Helical minibinder recognition of an actinomycete acyl carrier protein

The binder covers a surface formed by helices and neighboring loops on an acyl carrier protein family member from Actinomycetes. Leucines and valines lie there alongside small polar residues and acidic side chains. Every effect on binding described here is predicted by calculation, as is every structure, and none is measured.

Target sequence: MTSHQRDELFYDVSTLLKSVDDAFDPERIAPDAHLLSLTLGSLQLLEFLNRLEERFLISIPDEDLVVDRFSTLEKIVAYVASRQAEAGGGR

Starting binder: MSRRSRRERERLIRKLLPTLKRLRDFLLAYHEEEYRLAVEAGDEEAARTAMANILDHPQIMREVEELDAQ

Co-folded model of the target and the binder:
Amino acid sequence: MTSHQRDELFYDVSTLLKSVDDAFDPERIAPDAHLLSLTLGSLQLLEFLNRLEERFLISIPDEDLVVDRFSTLEKIVAYVASRQAEAGGGR
Amino acid sequence: MSRRSRRERERLIRKLLPTLKRLRDFLLAYHEEEYRLAVEAGDEEAARTAMANILDHPQIMREVEELDAQ
Repeated sequence: MTSHQRDELFYDVSTLLKSVDDAFDPERIAPDAHLLSLTLGSLQLLEFLNRLEERFLISIPDEDLVVDRFSTLEKIVAYVASRQAEAGGGR
Repeated sequence: MSRRSRRERERLIRKLLPTLKRLRDFLLAYHEEEYRLAVEAGDEEAARTAMANILDHPQIMREVEELDAQ
């Protein structure tokens, strides 16, 4: 993934996170900081994951639902990029 | 939680019902990791919030089961 593509995905993912947590400030969170420190409630987290699937037209299979995969913006962005590449090139 | 907050919670649960059913184990694991990380960092406020999320989990799952049975 290029730096430009990563920056675009970071903006998009951060915007979705802001949409479920009004207190979230992407200027204060480093890409490798643990998002677990945000202490999102269950419904906020679920809405975020649902909006990720809707926004990027991906489906997160059950085997991918592990906490570490979604613990930083960097990891979420990498995951979304991976799923989009599979959708675009996968048959 | 206020009555307005309770109505908003139910609306979100209805909207997210299929996702909630799929993700129940993941949600609890996520909040348990939040708690572990907050304790490790000495962040007392985050630890209290994470524990509140852990304790709310069975209530959310009960609400999911009730709405799913409708």

The 70-residue binder lays its first helix across this surface, while its second helix reaches the target loop containing T39 and L40. Each variant is made from the current lead, initially the starting design, and compared with it.

1. E33I/I60S changes a first-helix glutamate resting against target L36 and V67, and a second-helix isoleucine grazing target S42 and L43. The modelled interaction is about as strong as before. I33 keeps only the V67 contact and S60 meets L43, suggesting that neither original side chain is essential.

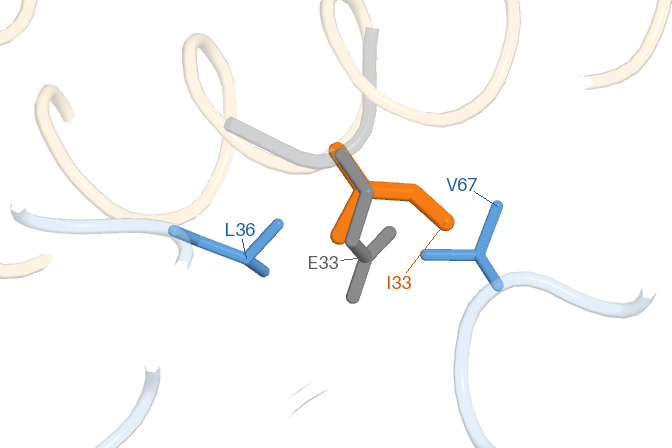
E33I is shown near target L36 and V67, with the old side chain gray, the new one orange and target residues blue. Each close-up shows one of several predicted models, with close polar atoms joined by dashes; the text counts only contacts that most of the models share.

2. L37E/N53F replaces a first-helix leucine touching target L36 and a second-helix asparagine hydrogen-bonded to the backbone of target T39 and L40. The calculation has no clear preference. E37 still touches L36, and F53 lies along target T39, L40 and G41, so the hydrogen bonds appear dispensable.

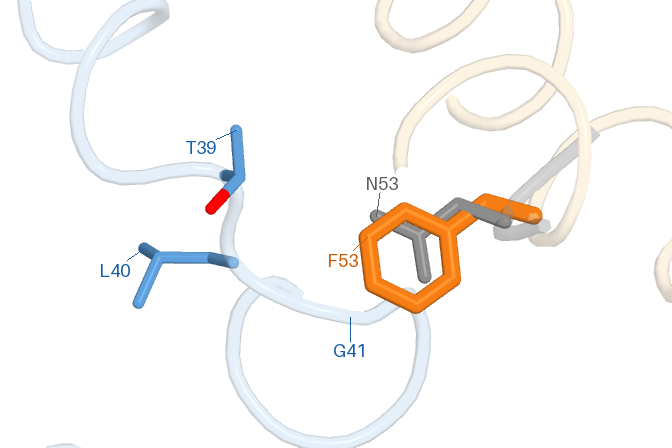
N53F is shown with target T39, L40 and G41.

3. K15H/E33M alters a first-helix lysine with no steady partner and the glutamate beside target L36 and V67. Predicted binding holds level. H15 also lacks a partner, while M33 keeps both contacts, which evidently need no negative charge.

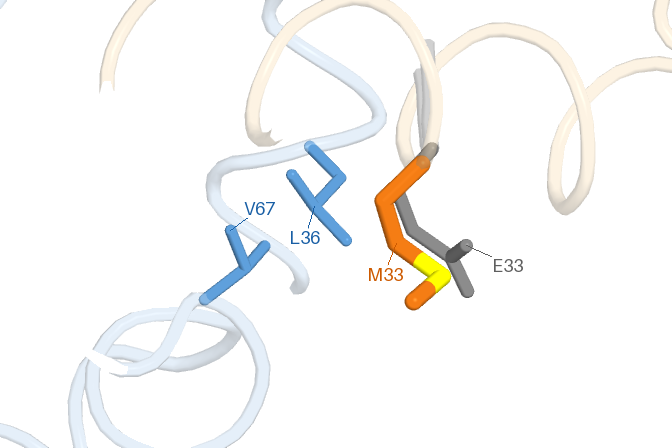
E33M appears beside target L36 and V67.

4. T19V/L27I affects two first-helix residues, a threonine without lasting target contact and a leucine lying against target S42 and L45. The pair is neither favored nor disfavored by the calculation. V19 finds no steady partner, and I27 keeps the leucine's neighbors while adding target L46, as might be expected of a similar aliphatic side chain.

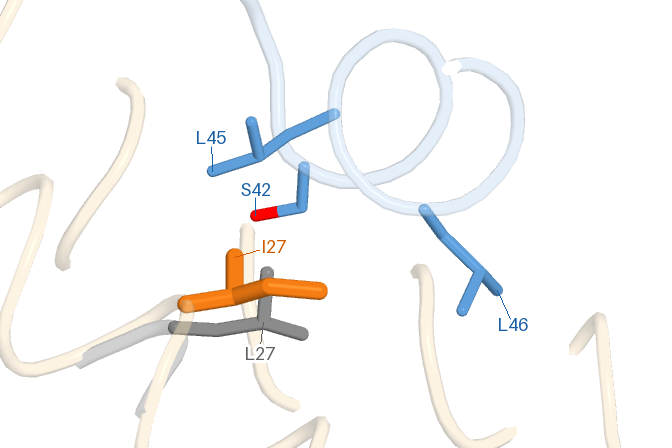
L27I is drawn with target S42, L45 and L46.

5. Y30D/N53D replaces the first-helix tyrosine seated among target L36, L45 and V67, and the asparagine bonded to the target loop. The modelled interaction gets weaker, and the starting design remains the current lead. The binder cannot be placed reliably, so its new contacts are unknown. Trading an aromatic ring for a short, charged group in hydrophobic surroundings is a plausible cause, though the pair does not isolate it.

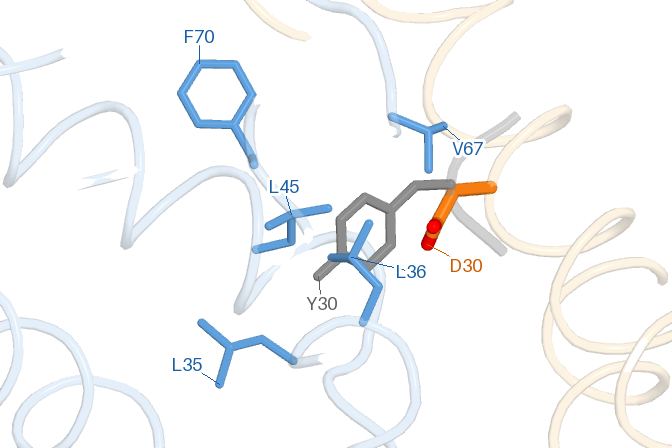
Y30D is shown with target L36, L45, V67 and F70.

6. L16F/A50E enlarges a first-helix leucine touching target L46 and N50, and a second-helix alanine just within reach of target T39. The calculation strongly favors this variant, which becomes the current lead. F16 spans target L46, E47 and N50, and E50 meets T39. Binder T19 and L23 gain contacts with target L46 and D62 respectively, while binder F26 leaves target V66, V67 and F70. The broad ring may cover the target helix better, but either mutation could contribute.

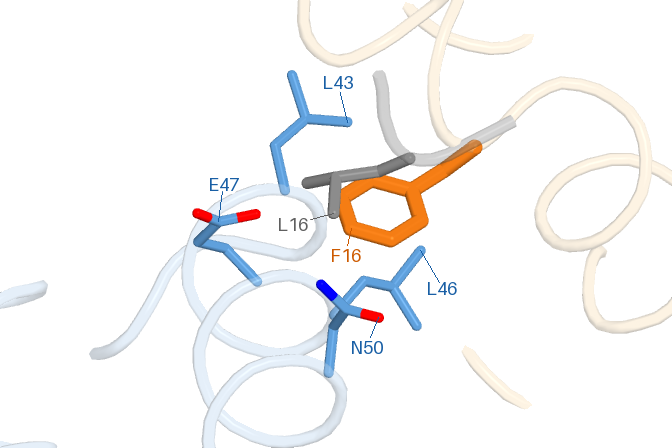
L16F appears with target L43, L46, E47 and N50.

7. L12R/F16V changes a first-helix leucine beside target L43 and the phenylalanine over target L46, E47 and N50. The modelled interaction gets much weaker. V16 retains the same neighbors, and R12 forms a salt bridge to E47 as binder K15 loses its own. A likely explanation is that valine covers less surface and suits a helix poorly, although the arginine may share the cost.

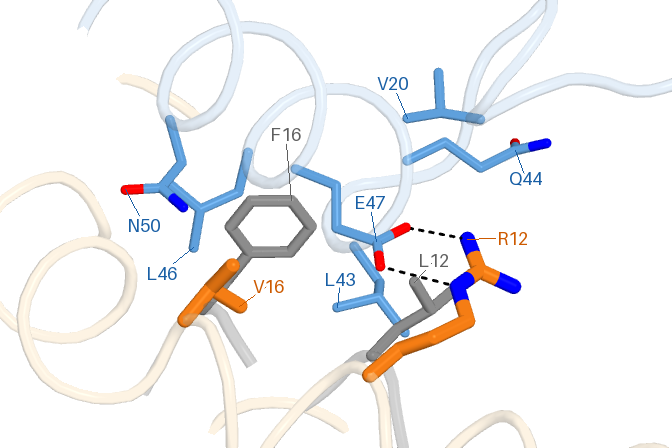
F16V and L12R are shown near target L43, L46, E47 and N50, with the old binder laid onto the new pose.

8. M1P/E34A alters the terminal methionine, which has no steady target contact, and a first-helix glutamate skimming target H34 and V67. Computed binding is essentially unchanged, and the variant is not carried forward. P1 stays unengaged and A34 touches target L36. The salt bridge from binder K15 to target E47 disappears, suggesting that it is not decisive.

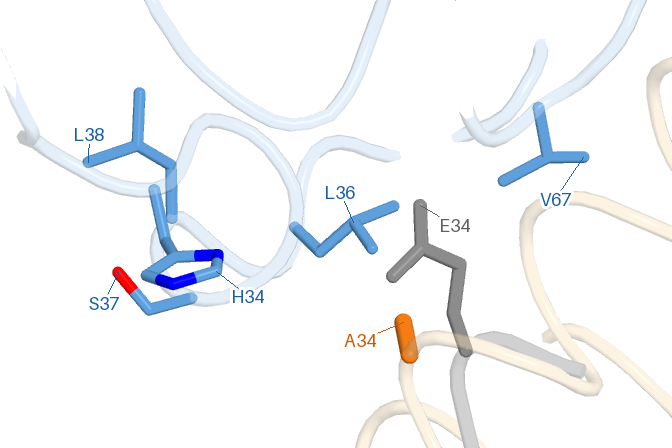
E34A is drawn with target H34, L36 and V67.

9. L23G/N53M replaces a first-helix leucine contacting target D62 and L65, and the asparagine bonded to target T39 and L40. This pair is strongly disfavored by the calculation. The binder shifts, G23 only grazes target L46, M53 has no steady partner, and binder F16 loses L46. Since position 53 has already tolerated a large side chain, the likelier cause is glycine, which removes side-chain contact and tends to destabilize helices.

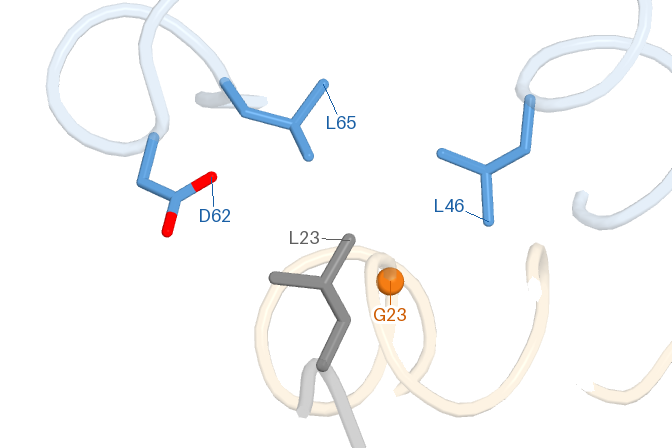
L23G is shown with target L46, D62 and L65.

10. I13V/E34M changes a first-helix isoleucine against target L43 and the glutamate near target H34 and V67. The modelled interaction stays much the same. V13 still reaches L43, and M34 settles against target H34 and L36, so extra nonpolar contact at this edge seems to offer little.

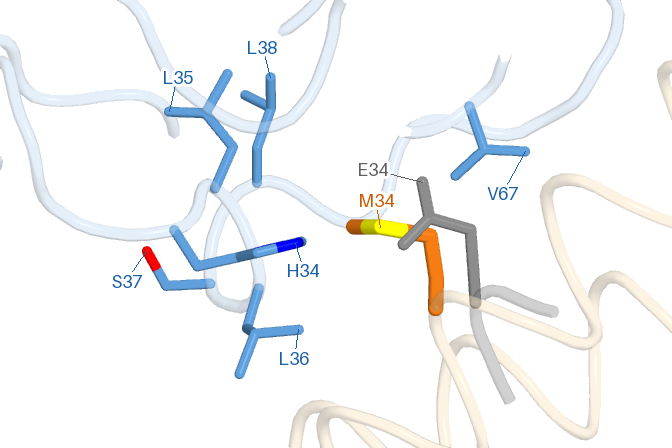
E34M appears near target H34, L36 and V67.

11. R9V/E33Q exchanges a first-helix arginine that brushes target L43 and the glutamate touching target V67. Predicted binding weakens sharply. V9 meets L43 and Q33 keeps V67, but the binder shifts, and its I13, K15 and T19 lose target L43, E47 and L46 respectively. The earlier tolerance at position 33 points toward R9V, although the local contacts do not explain the shift.

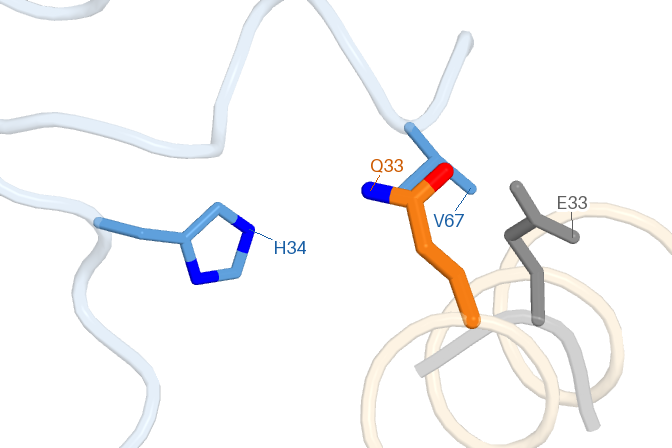
E33Q is drawn with target H34 and V67.

12. M1P/F26K replaces the unengaged terminal methionine and a first-helix phenylalanine that now touches only target L65. The modelled interaction gets stronger, and both mutations pass into the current lead. P1 has no steady contact, K26 lies against target D62, and binder L27 and Y30 gain target L46 and L65 respectively. M1P was earlier part of a neutral pair, so K26 probably matters more. Its charge may suit the acidic surroundings, though no salt bridge is seen, and removing the ring may make room for Y30.

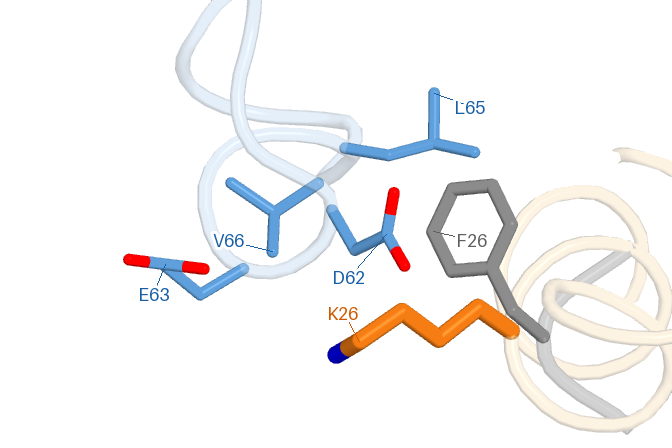
F26K is shown with target D62, E63, L65 and V66.

13. L12A/L20Y changes two first-helix leucines, one against target L43 and E47, the other against target L43 and L46. The calculation disfavors the variant by a wide margin. A12 keeps only L43, while Y20 keeps both neighbors, adds target S42 and hydrogen-bonds to the L43 backbone. Lost coverage at position 12 or crowding at position 20 could outweigh these additions.

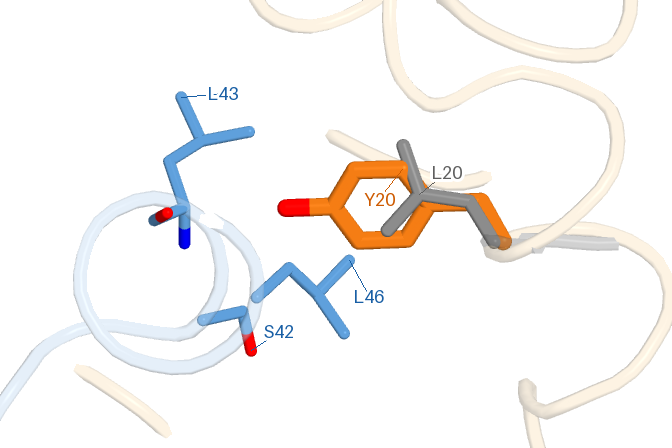
L20Y appears beside target S42, L43 and L46.

14. Y30F/E34A alters the tyrosine among target L45, L65, V66 and V67, and the glutamate against V67. There is no appreciable change in predicted binding. F30 keeps those neighbors and adds target F70, while A34 scarcely reaches V67. The ring at position 30 thus seems more important than its hydroxyl.

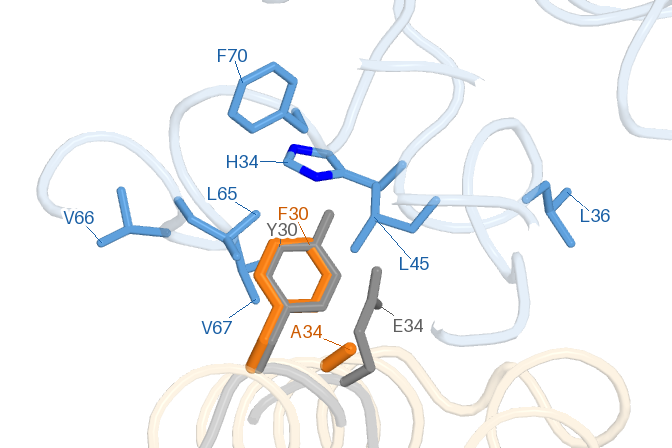
Y30F and E34A are drawn with target L45, L65, V66, V67 and F70.

15. L23N/N53T replaces the leucine next to target D62 and the asparagine now bonded only to the target L40 backbone. The calculation rates it about level with the current lead. N23 hydrogen-bonds to D62 and touches target L65, and T53 brushes target G41. A polar side chain can apparently serve at position 23 when it has a partner.

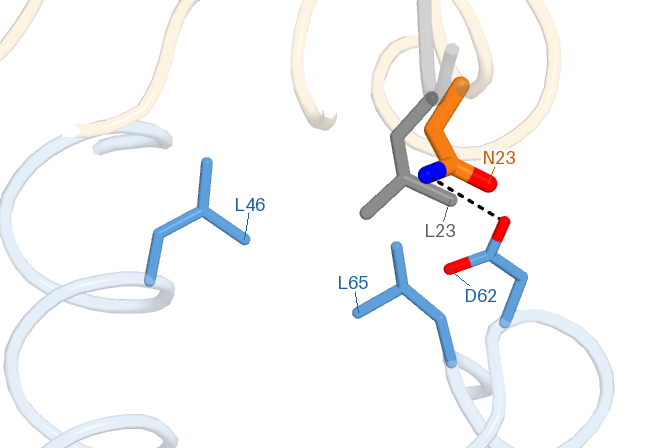
L23N is shown with target L46, D62 and L65.

16. R22Y/H31S changes two first-helix residues, an arginine salt-bridged to target D62 and a histidine that touches target G41 and hydrogen-bonds to target S42. The modelled interaction becomes far weaker. Y22 and S31 make only glancing contact with D62 and S42 respectively, and binder K26 also loses D62. The missing polar interactions probably explain the decline, but their shares cannot be separated.

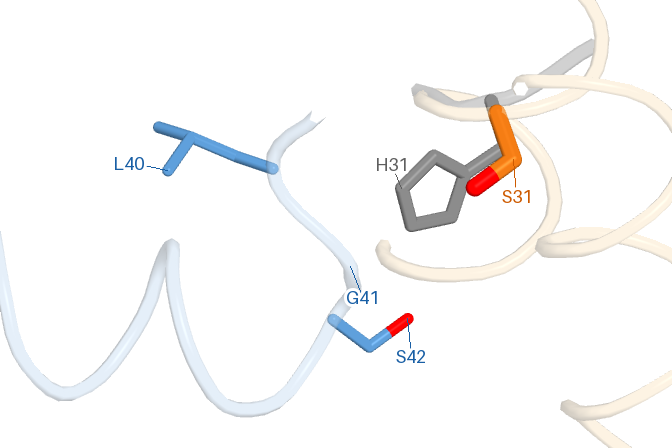
H31S appears with target L40, G41 and S42.

17. E50D/N53D alters the second-helix glutamate grazing target T39 and L40, and the asparagine bonded to L40. Computed binding hardly moves, and the current lead stands. D50 has no steady partner, and D53 only skims target L40 and G41. This tolerance suggests that Y30D drives the loss in variant 5 and L16F the gain in variant 6.

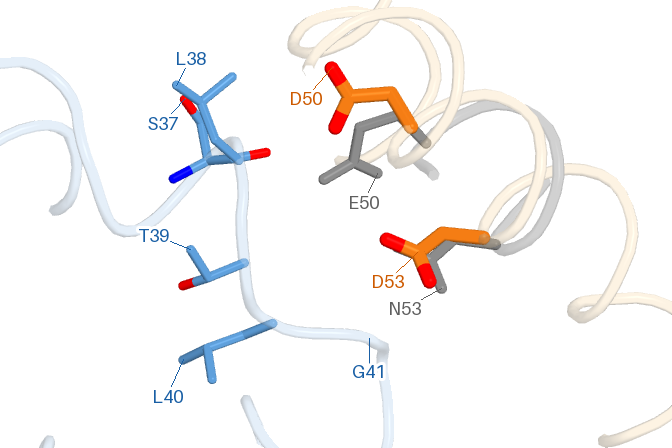
N53D and E50D are shown with target T39, L40 and G41.

The best design is variant 12, which carries M1P/L16F/F26K/A50E and is strongly favored over the start by the calculation. Its interface is predicted with confidence.

Final binder: PSRRSRRERERLIRKFLPTLKRLRDKLLAYHEEEYRLAVEAGDEEAARTEMANILDHPQIMREVEELDAQ

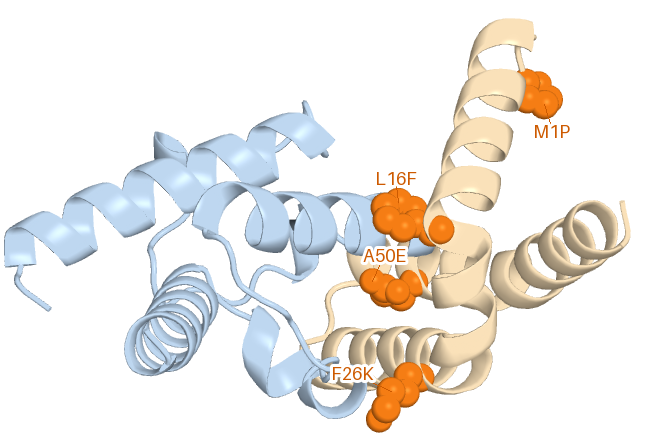
The final complex is shown with the target pale blue, the binder pale orange and the side chains of M1P/L16F/F26K/A50E as orange spheres.

The predictions favor a binder whose first helix carries the interface, though paired mutations make each assignment an inference. They favor phenylalanine at binder position 16, over target L46, E47 and N50, and tyrosine or phenylalanine at 30, among target L45, L65, V66 and V67. Leucines at binder positions 12 and 20 and leucine or isoleucine at 27 complete the nonpolar face. Near target D62, the preferred binder residues are R22 and K26, with leucine or asparagine at 23, while binder H31 supplies a hydrogen bond to target S42.

Binder positions 33, 34, 37, 50 and 53 appear more permissive. The calculations argue against shrinking position 12 or 16, enlarging 20, placing valine at 9, glycine at 23 or aspartate at 30, and giving up the polar contacts of R22 and H31 together.